The target is a SPOR domain-containing protein from a Peptococcaceae bacterium.

Target sequence: MADWINGPCFYVSCVDGDKFVLLAGPFRTHQEALDLVDKAAKLACKLDRKAAFYSFGTVKMADGHKQGILNKYLGV

Starting nanobody, numbered sequentially: QVQLVESGGGLVQAGGSLRLSCVVSGSINSRSKHGWYRQAPGKQRELVAAIIFDEFTNYVDSVKGRFTISKDNAKKTVYLQMNSLKPEDTADYFCNLQLLYAYSGQVWGQGTQVTVSS

A model of the two together, with the target as the first chain:
Amino acid sequence: MADWINGPCFYVSCVDGDKFVLLAGPFRTHQEALDLVDKAAKLACKLDRKAAFYSFGTVKMADGHKQGILNKYLGV
Amino acid sequence: QVQLVESGGGLVQAGGSLRLSCVVSGSINSRSKHGWYRQAPGKQRELVAAIIFDEFTNYVDSVKGRFTISKDNAKKTVYLQMNSLKPEDTADYFCNLQLLYAYSGQVWGQGTQVTVSS
């Protein structure tokens, strides 16, 4: 399981209509999150057909105390 | 730059079918999601169908079972097959391309009008 990060960090994220979801992270660098966008998005689509409507990307957060909801499945 | 050109719209009787085409031209340097949106007079534009990773699709409930999105990578063309058309499907239909990792990186076509008469 990924440890939390005190301070700025990055996540793979998506927008599901009116809600914002952290899919993977936290990561210390933007590139780490970028490298996982495709894998996280494909996994989301396999788990939920509605994910084909979502917008996927990355986000910078003030801290990394929350875990991405797909972390355990992605092995991060 | 990437450009999208829609075609295939027109006037059709209720119960009929149309196939919309969206030809993608120019350079694409990242993975993308393709979608079809529609906008009827006096209404907001709505996402109707999307395909991502050439595999995963979703549709708005009002068109499920009637519309099919598909992609031909060799022709750089995205299709919307529209069957069992209803007057409420009347709208301008727009092809959309969204870069996967850029929430605001969208490209739109000019639109193609679909009119379904009763």

All structures and effects here come from computation, not experiment.

The first mutant is K33R+F53L. The binder's K33 (CDR1) hydrogen-bonds to the backbone of target F53 and Y54, while its own F53 (CDR2) rests on target helix residues A41 and K42. According to the prediction, this mutant binds worse than the starting design, which stays the current lead. Both positions keep their partners and contacts appear elsewhere, so the drop has no obvious explanation.

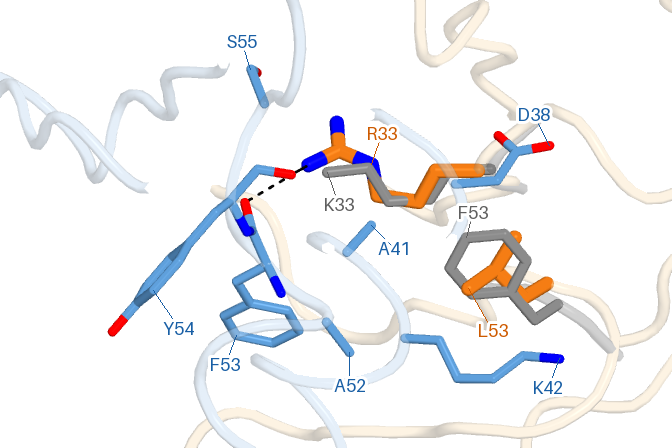
K33R+F53L near target A41, K42, F53 and Y54, with old side chains gray, new ones orange and target residues blue. Dashes in these pictures mark polar contacts in a single prediction; the text follows the consensus of the predictions, so the two can differ.

S32V+K33R pairs the same arginine swap with one at neighboring S32, which has no stable target contact. In silico, affinity improves, and this becomes the current lead. R33 keeps lysine's backbone partners, V32 makes no lasting contact, and binder Q98 loses its hydrogen bond to target S55. None of that explains the gain, but arginine is evidently tolerated, which casts suspicion on F53L in the previous mutant.

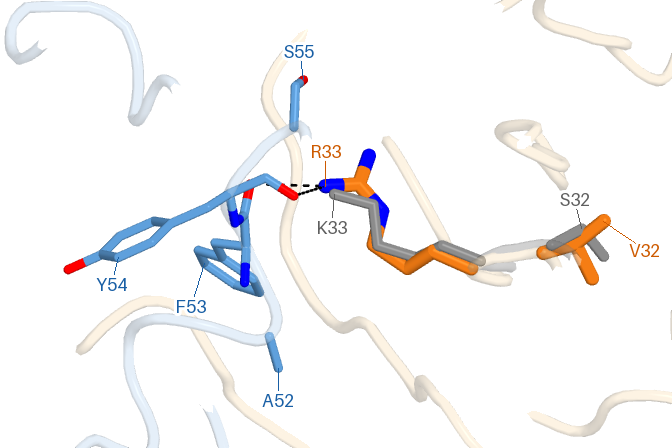
S32V+K33R near target A52, F53 and Y54.

Y101G+Y103F changes CDR3, where Y101 grazes target F56 and G57, and Y103 now only brushes target H30. Predicted binding goes up, so both swaps carry forward. G101 forms a backbone-to-backbone hydrogen bond with target F56, R33 gains one to the backbone of target A52, and F103 has no settled contact in this model. Losing the side chain at 101 may let the loop approach the target strand closely enough to pair with it.

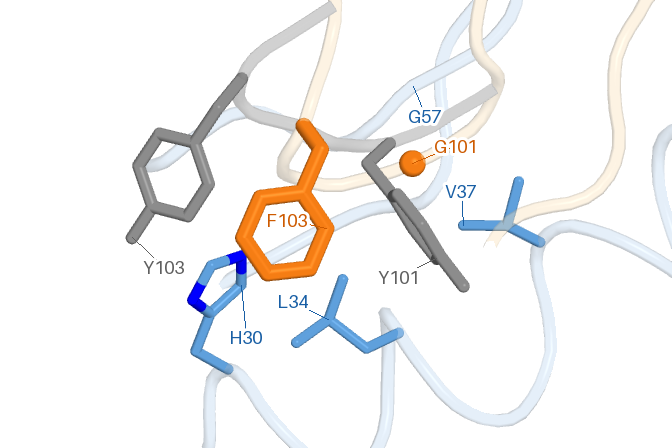
Y101G+Y103F near target H30, L34, V37 and G57.

F53Y+F56D alters the CDR2 phenylalanines. Binder F53 lies against target D38, A41 and K42, and binder F56 against target K42, C45 and K46. Binding is expected to fall sharply relative to the current lead, and no reliable bound arrangement emerges. Aspartate might seem a match for the lysines, but the rings probably serve to cover the helix's nonpolar surface, including the lysines' hydrocarbon stems.

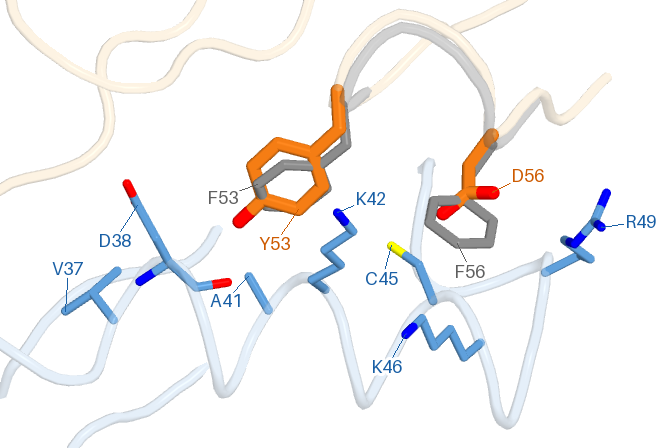
F53Y+F56D laid onto the earlier design's pose, near target D38, A41, K42, C45 and K46.

R31W+L100F replaces R31 (CDR1), which leans on target D38, and L100 (CDR3), which skims target V37, D38, A41 and F56. With these swaps, modelled binding appears greatly diminished. W31 still meets D38 and F100 settles against target S55 and F56, but binder N58 loses target R49. The added bulk may shift how the binder sits.

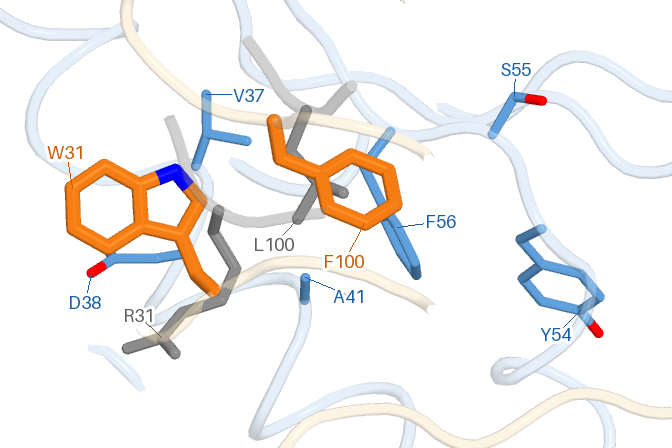
R31W+L100F near target D38, S55 and F56.

F53L+G101A changes the ring on target D38, A41 and K42, plus the glycine bonded to target F56. The prediction has it binding far worse than the current lead. L53 no longer reaches D38, and A101 trades the backbone bond for glancing contacts with target L34, F56, G57 and T58. Even a methyl group may obstruct that close approach, though both swaps could contribute.

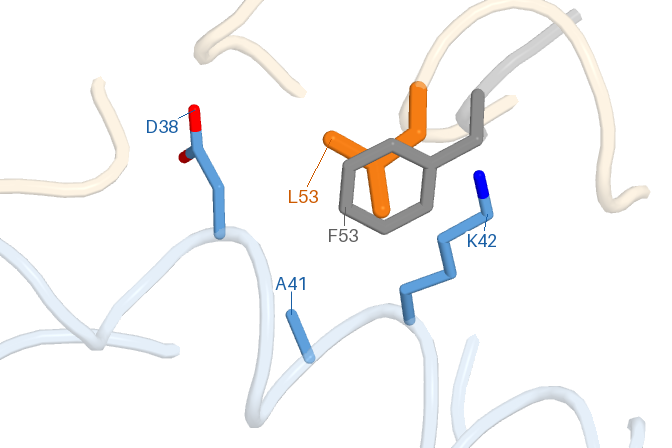
F53L near target D38, A41 and K42.

F53D+E55Q swaps the same ring along with CDR2's E55, which just reaches target K42. In silico, affinity declines steeply, and the binder cannot be placed with confidence. A plausible cause is that D53 gives up nonpolar coverage and puts a negative charge near target D38.

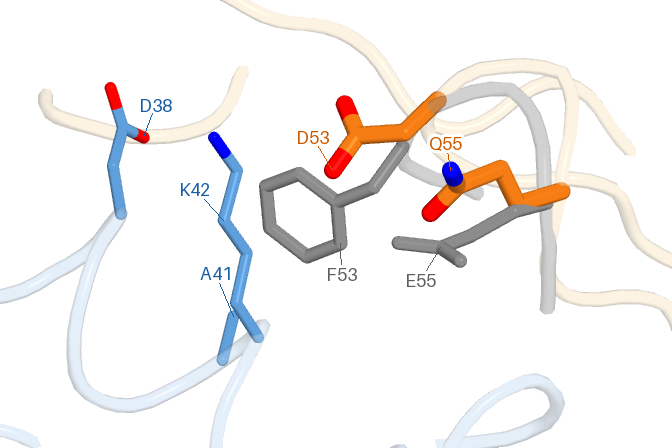
F53D+E55Q near target D38, A41 and K42.

F56Y+G101S adds a hydroxyl to the ring on target K42, C45 and K46, and gives the backbone-bonded glycine a side chain. Predicted binding goes down. Y56 keeps C45 and K46 but loses K42, while binder I52 picks up target C45. S101 only brushes target L34 and V37, and the backbone bond is missing again, which may account for part of the loss.

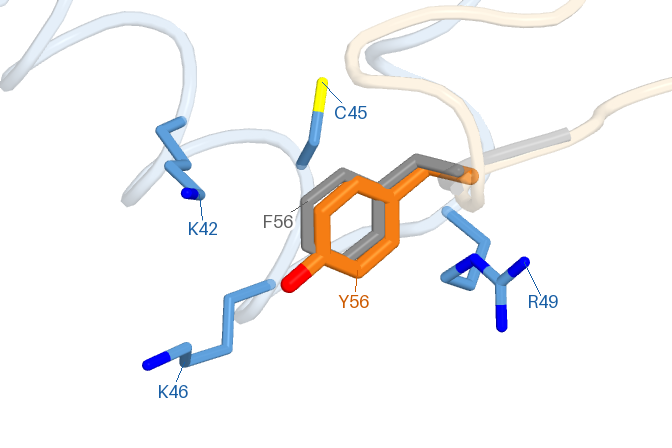
F56Y near target K42, C45, K46 and R49.

Y59H+S104A involves Y59 (CDR2), in light contact with target F53, and S104 (CDR3), which has no stable partner. Binding is expected to stay about level, and the current lead stands. H59 still grazes F53 and A104 stays unengaged, suggesting both sit at the margins.

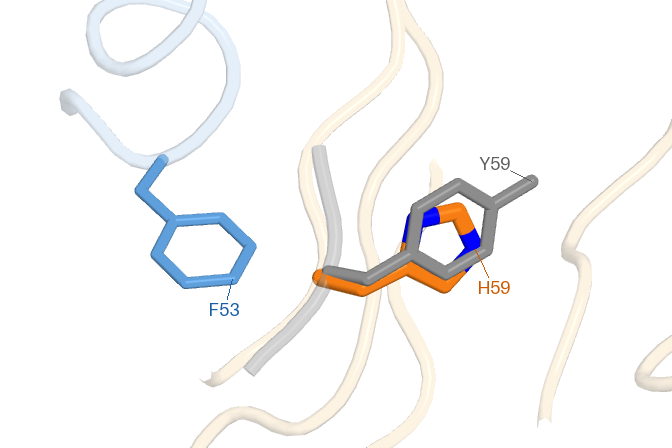
Y59H near target F53.

F56Q+Q98H replaces the ring over target K42, C45 and K46, and a CDR3 glutamine that skims target S55. Computed binding appears much weaker, with no trustworthy pose. As with aspartate, a polar, non-aromatic residue at 56 probably covers the helix poorly, although H98 may share the blame.

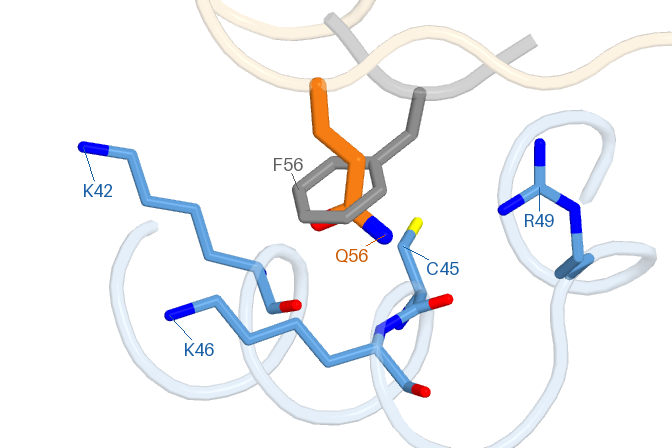
F56Q near target K42, C45, K46 and R49.

L100N+G101F changes the leucine loosely touching target V37, D38, A41 and F56, and the glycine paired with target F56. According to the prediction, it binds worse than the current lead. N100 has no steady partner, F101 nestles against target V37, A41 and F56, and R33 gains a bond to the target Y54 backbone. These additions apparently don't make up for the lost leucine contacts and glycine backbone bond.

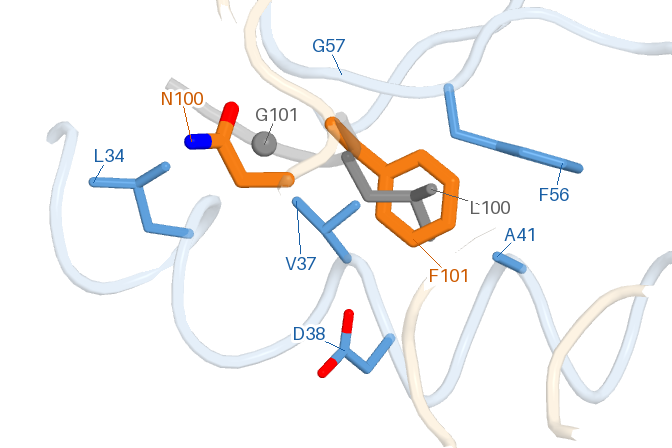
L100N+G101F near target V37, D38, A41 and F56.

F53W+G101A enlarges both the ring on target D38, A41 and K42 and the glycine at target F56. In silico, affinity drops heavily, and no convincing complex forms. Tryptophan may be too large here, but G101A also appeared in an earlier large loss, so the cause is ambiguous.

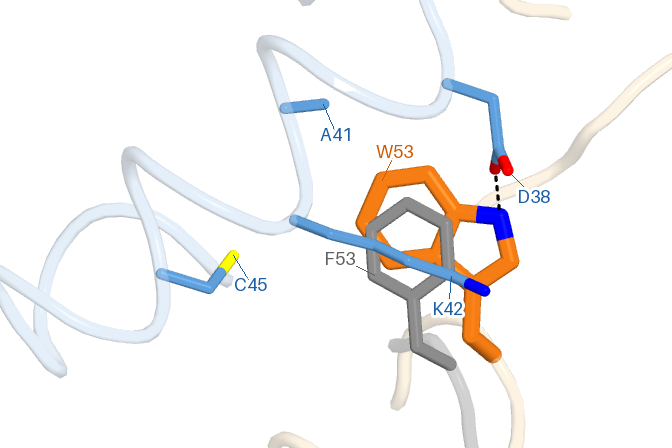
F53W near target D38, A41, K42 and C45.

F53L+G101M puts aliphatic side chains at those same helix and strand contacts. Predicted binding goes down a long way. L53 again misses target D38, M101 merely grazes target L34, and both the 101 backbone bond and R33's bond to target A52 disappear. Binder Q98 now rests on target S55, seemingly too little compensation.

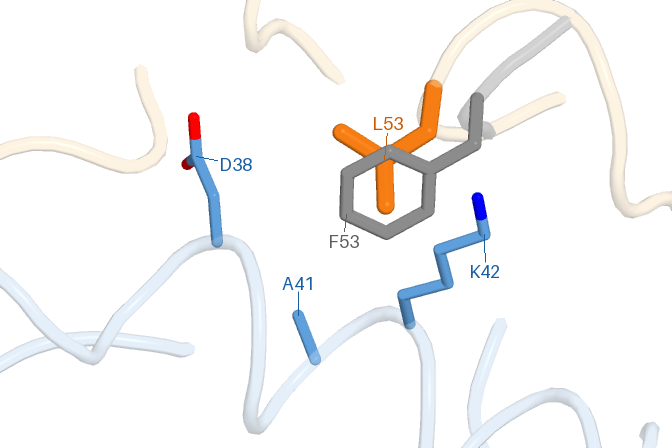
F53L near target D38, A41 and K42.

I52L+T57A changes CDR2, where I52 sits against target A52 and F56, and T57 skims target R49 and A52. Binding is expected to decrease. A57 keeps those light contacts and binder V60 gains target F53, but L52 and R33 both lose target A52. Isoleucine's branching near the backbone may fit this spot better than leucine's shape.

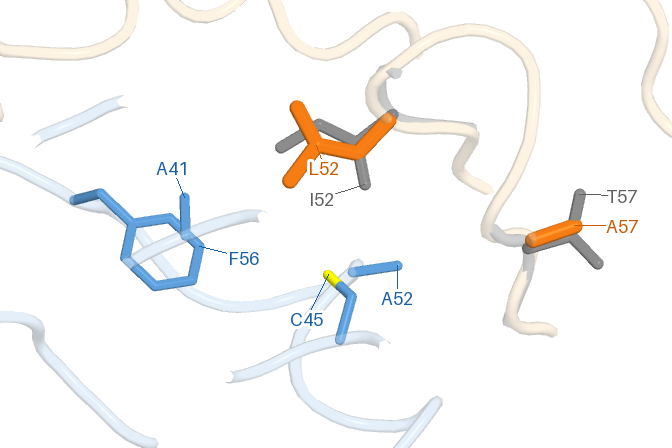
I52L+T57A near target A41, C45, A52 and F56.

L99R+A102S changes CDR3 residues on either side of G101: L99 brushes target F56, and A102 has no regular contact. Modelled binding appears enhanced, making this the current lead. R99 still only brushes F56, and S102 lightly touches target F56 and G57. Such faint contacts don't explain the gain, and neither swap can be credited alone.

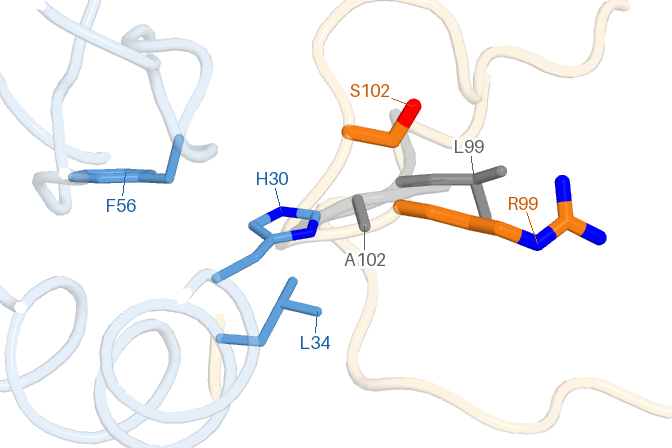
L99R+A102S near target H30, L34 and F56.

R33E+T57S replaces the arginine bonded to the backbone of target F53, and the threonine skimming target R49 and A52. The prediction has it binding far worse than the current lead, without a dependable pose. Lysine and arginine can donate hydrogen bonds to backbone carbonyls and glutamate cannot, making R33E the likelier cause.

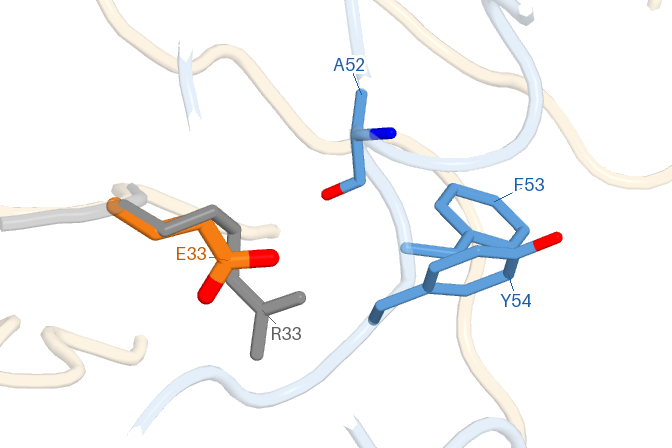
R33E laid onto the earlier design's pose, near target A52, F53 and Y54.

Y59A+F103L shrinks Y59, which grazes target F53, and F103, which in the current lead lies across target S13, C14, V15, S55, F56 and G57. In silico, affinity declines sharply. A59 keeps its faint contact, while L103 holds none steadily. This strand surface probably needs a broad, flat ring.

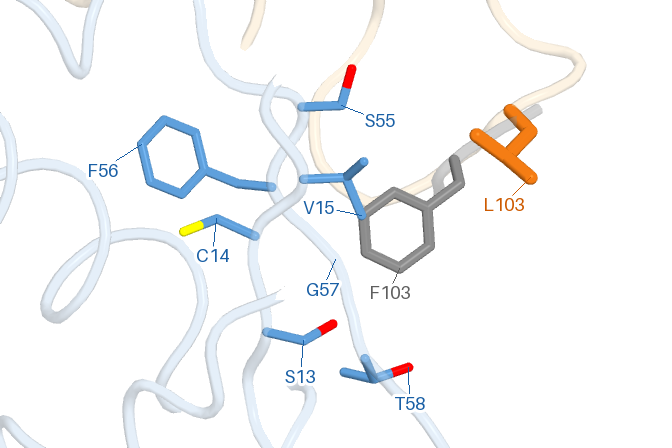
F103L near target S13, C14, V15, S55, F56 and G57.

R31S+R99Y replaces the arginines resting on target D38 and brushing target F56. Predicted binding stays about the same, so the swaps aren't kept. S31 hydrogen-bonds to D38, Y99 still grazes F56, and binder N58 loses target K50. Neither position seems to require a positive charge.

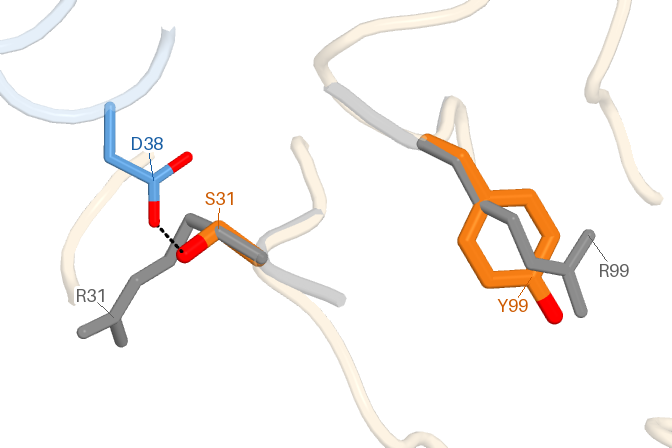
R31S+R99Y near target D38.

The best design overall is S32V+K33R+L99R+Y101G+A102S+Y103F. It has a confidently modelled interface and is predicted to bind far better than the start.

Final sequence: QVQLVESGGGLVQAGGSLRLSCVVSGSINSRVRHGWYRQAPGKQRELVAAIIFDEFTNYVDSVKGRFTISKDNAKKTVYLQMNSLKPEDTADYFCNLQRLGSFSGQVWGQGTQVTVSS

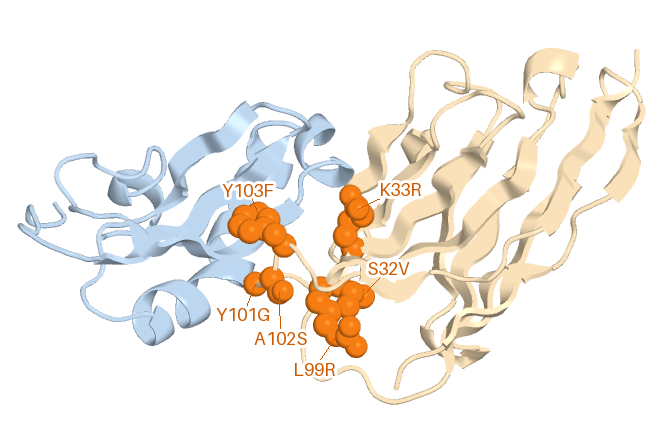
The final complex, target pale blue and binder pale orange, with side chains that differ from the start as orange spheres.

Against this target, the predictions favor phenylalanines at binder 53 and 56 covering the helix from target D38 to R49, and an aromatic ring at binder 103 on the strands around target S13 to V15 and S55 to G57. They favor hydrogen bonds to the target backbone, from a long donor such as arginine at binder 33 and from the main chain of a glycine at 101. Binder I52 fits against target A52, while binder L47, A50 and N58, never varied, surround target F53. Binder positions 31, 59, 99 and 104 look more forgiving.

Since the swaps came in pairs, individual blame is inferred. With that caveat, the predictions argue against replacing either CDR2 phenylalanine, any side chain at 101, an acid at 33, leucine at 52 or 103, and extra bulk at 31 and 100 together.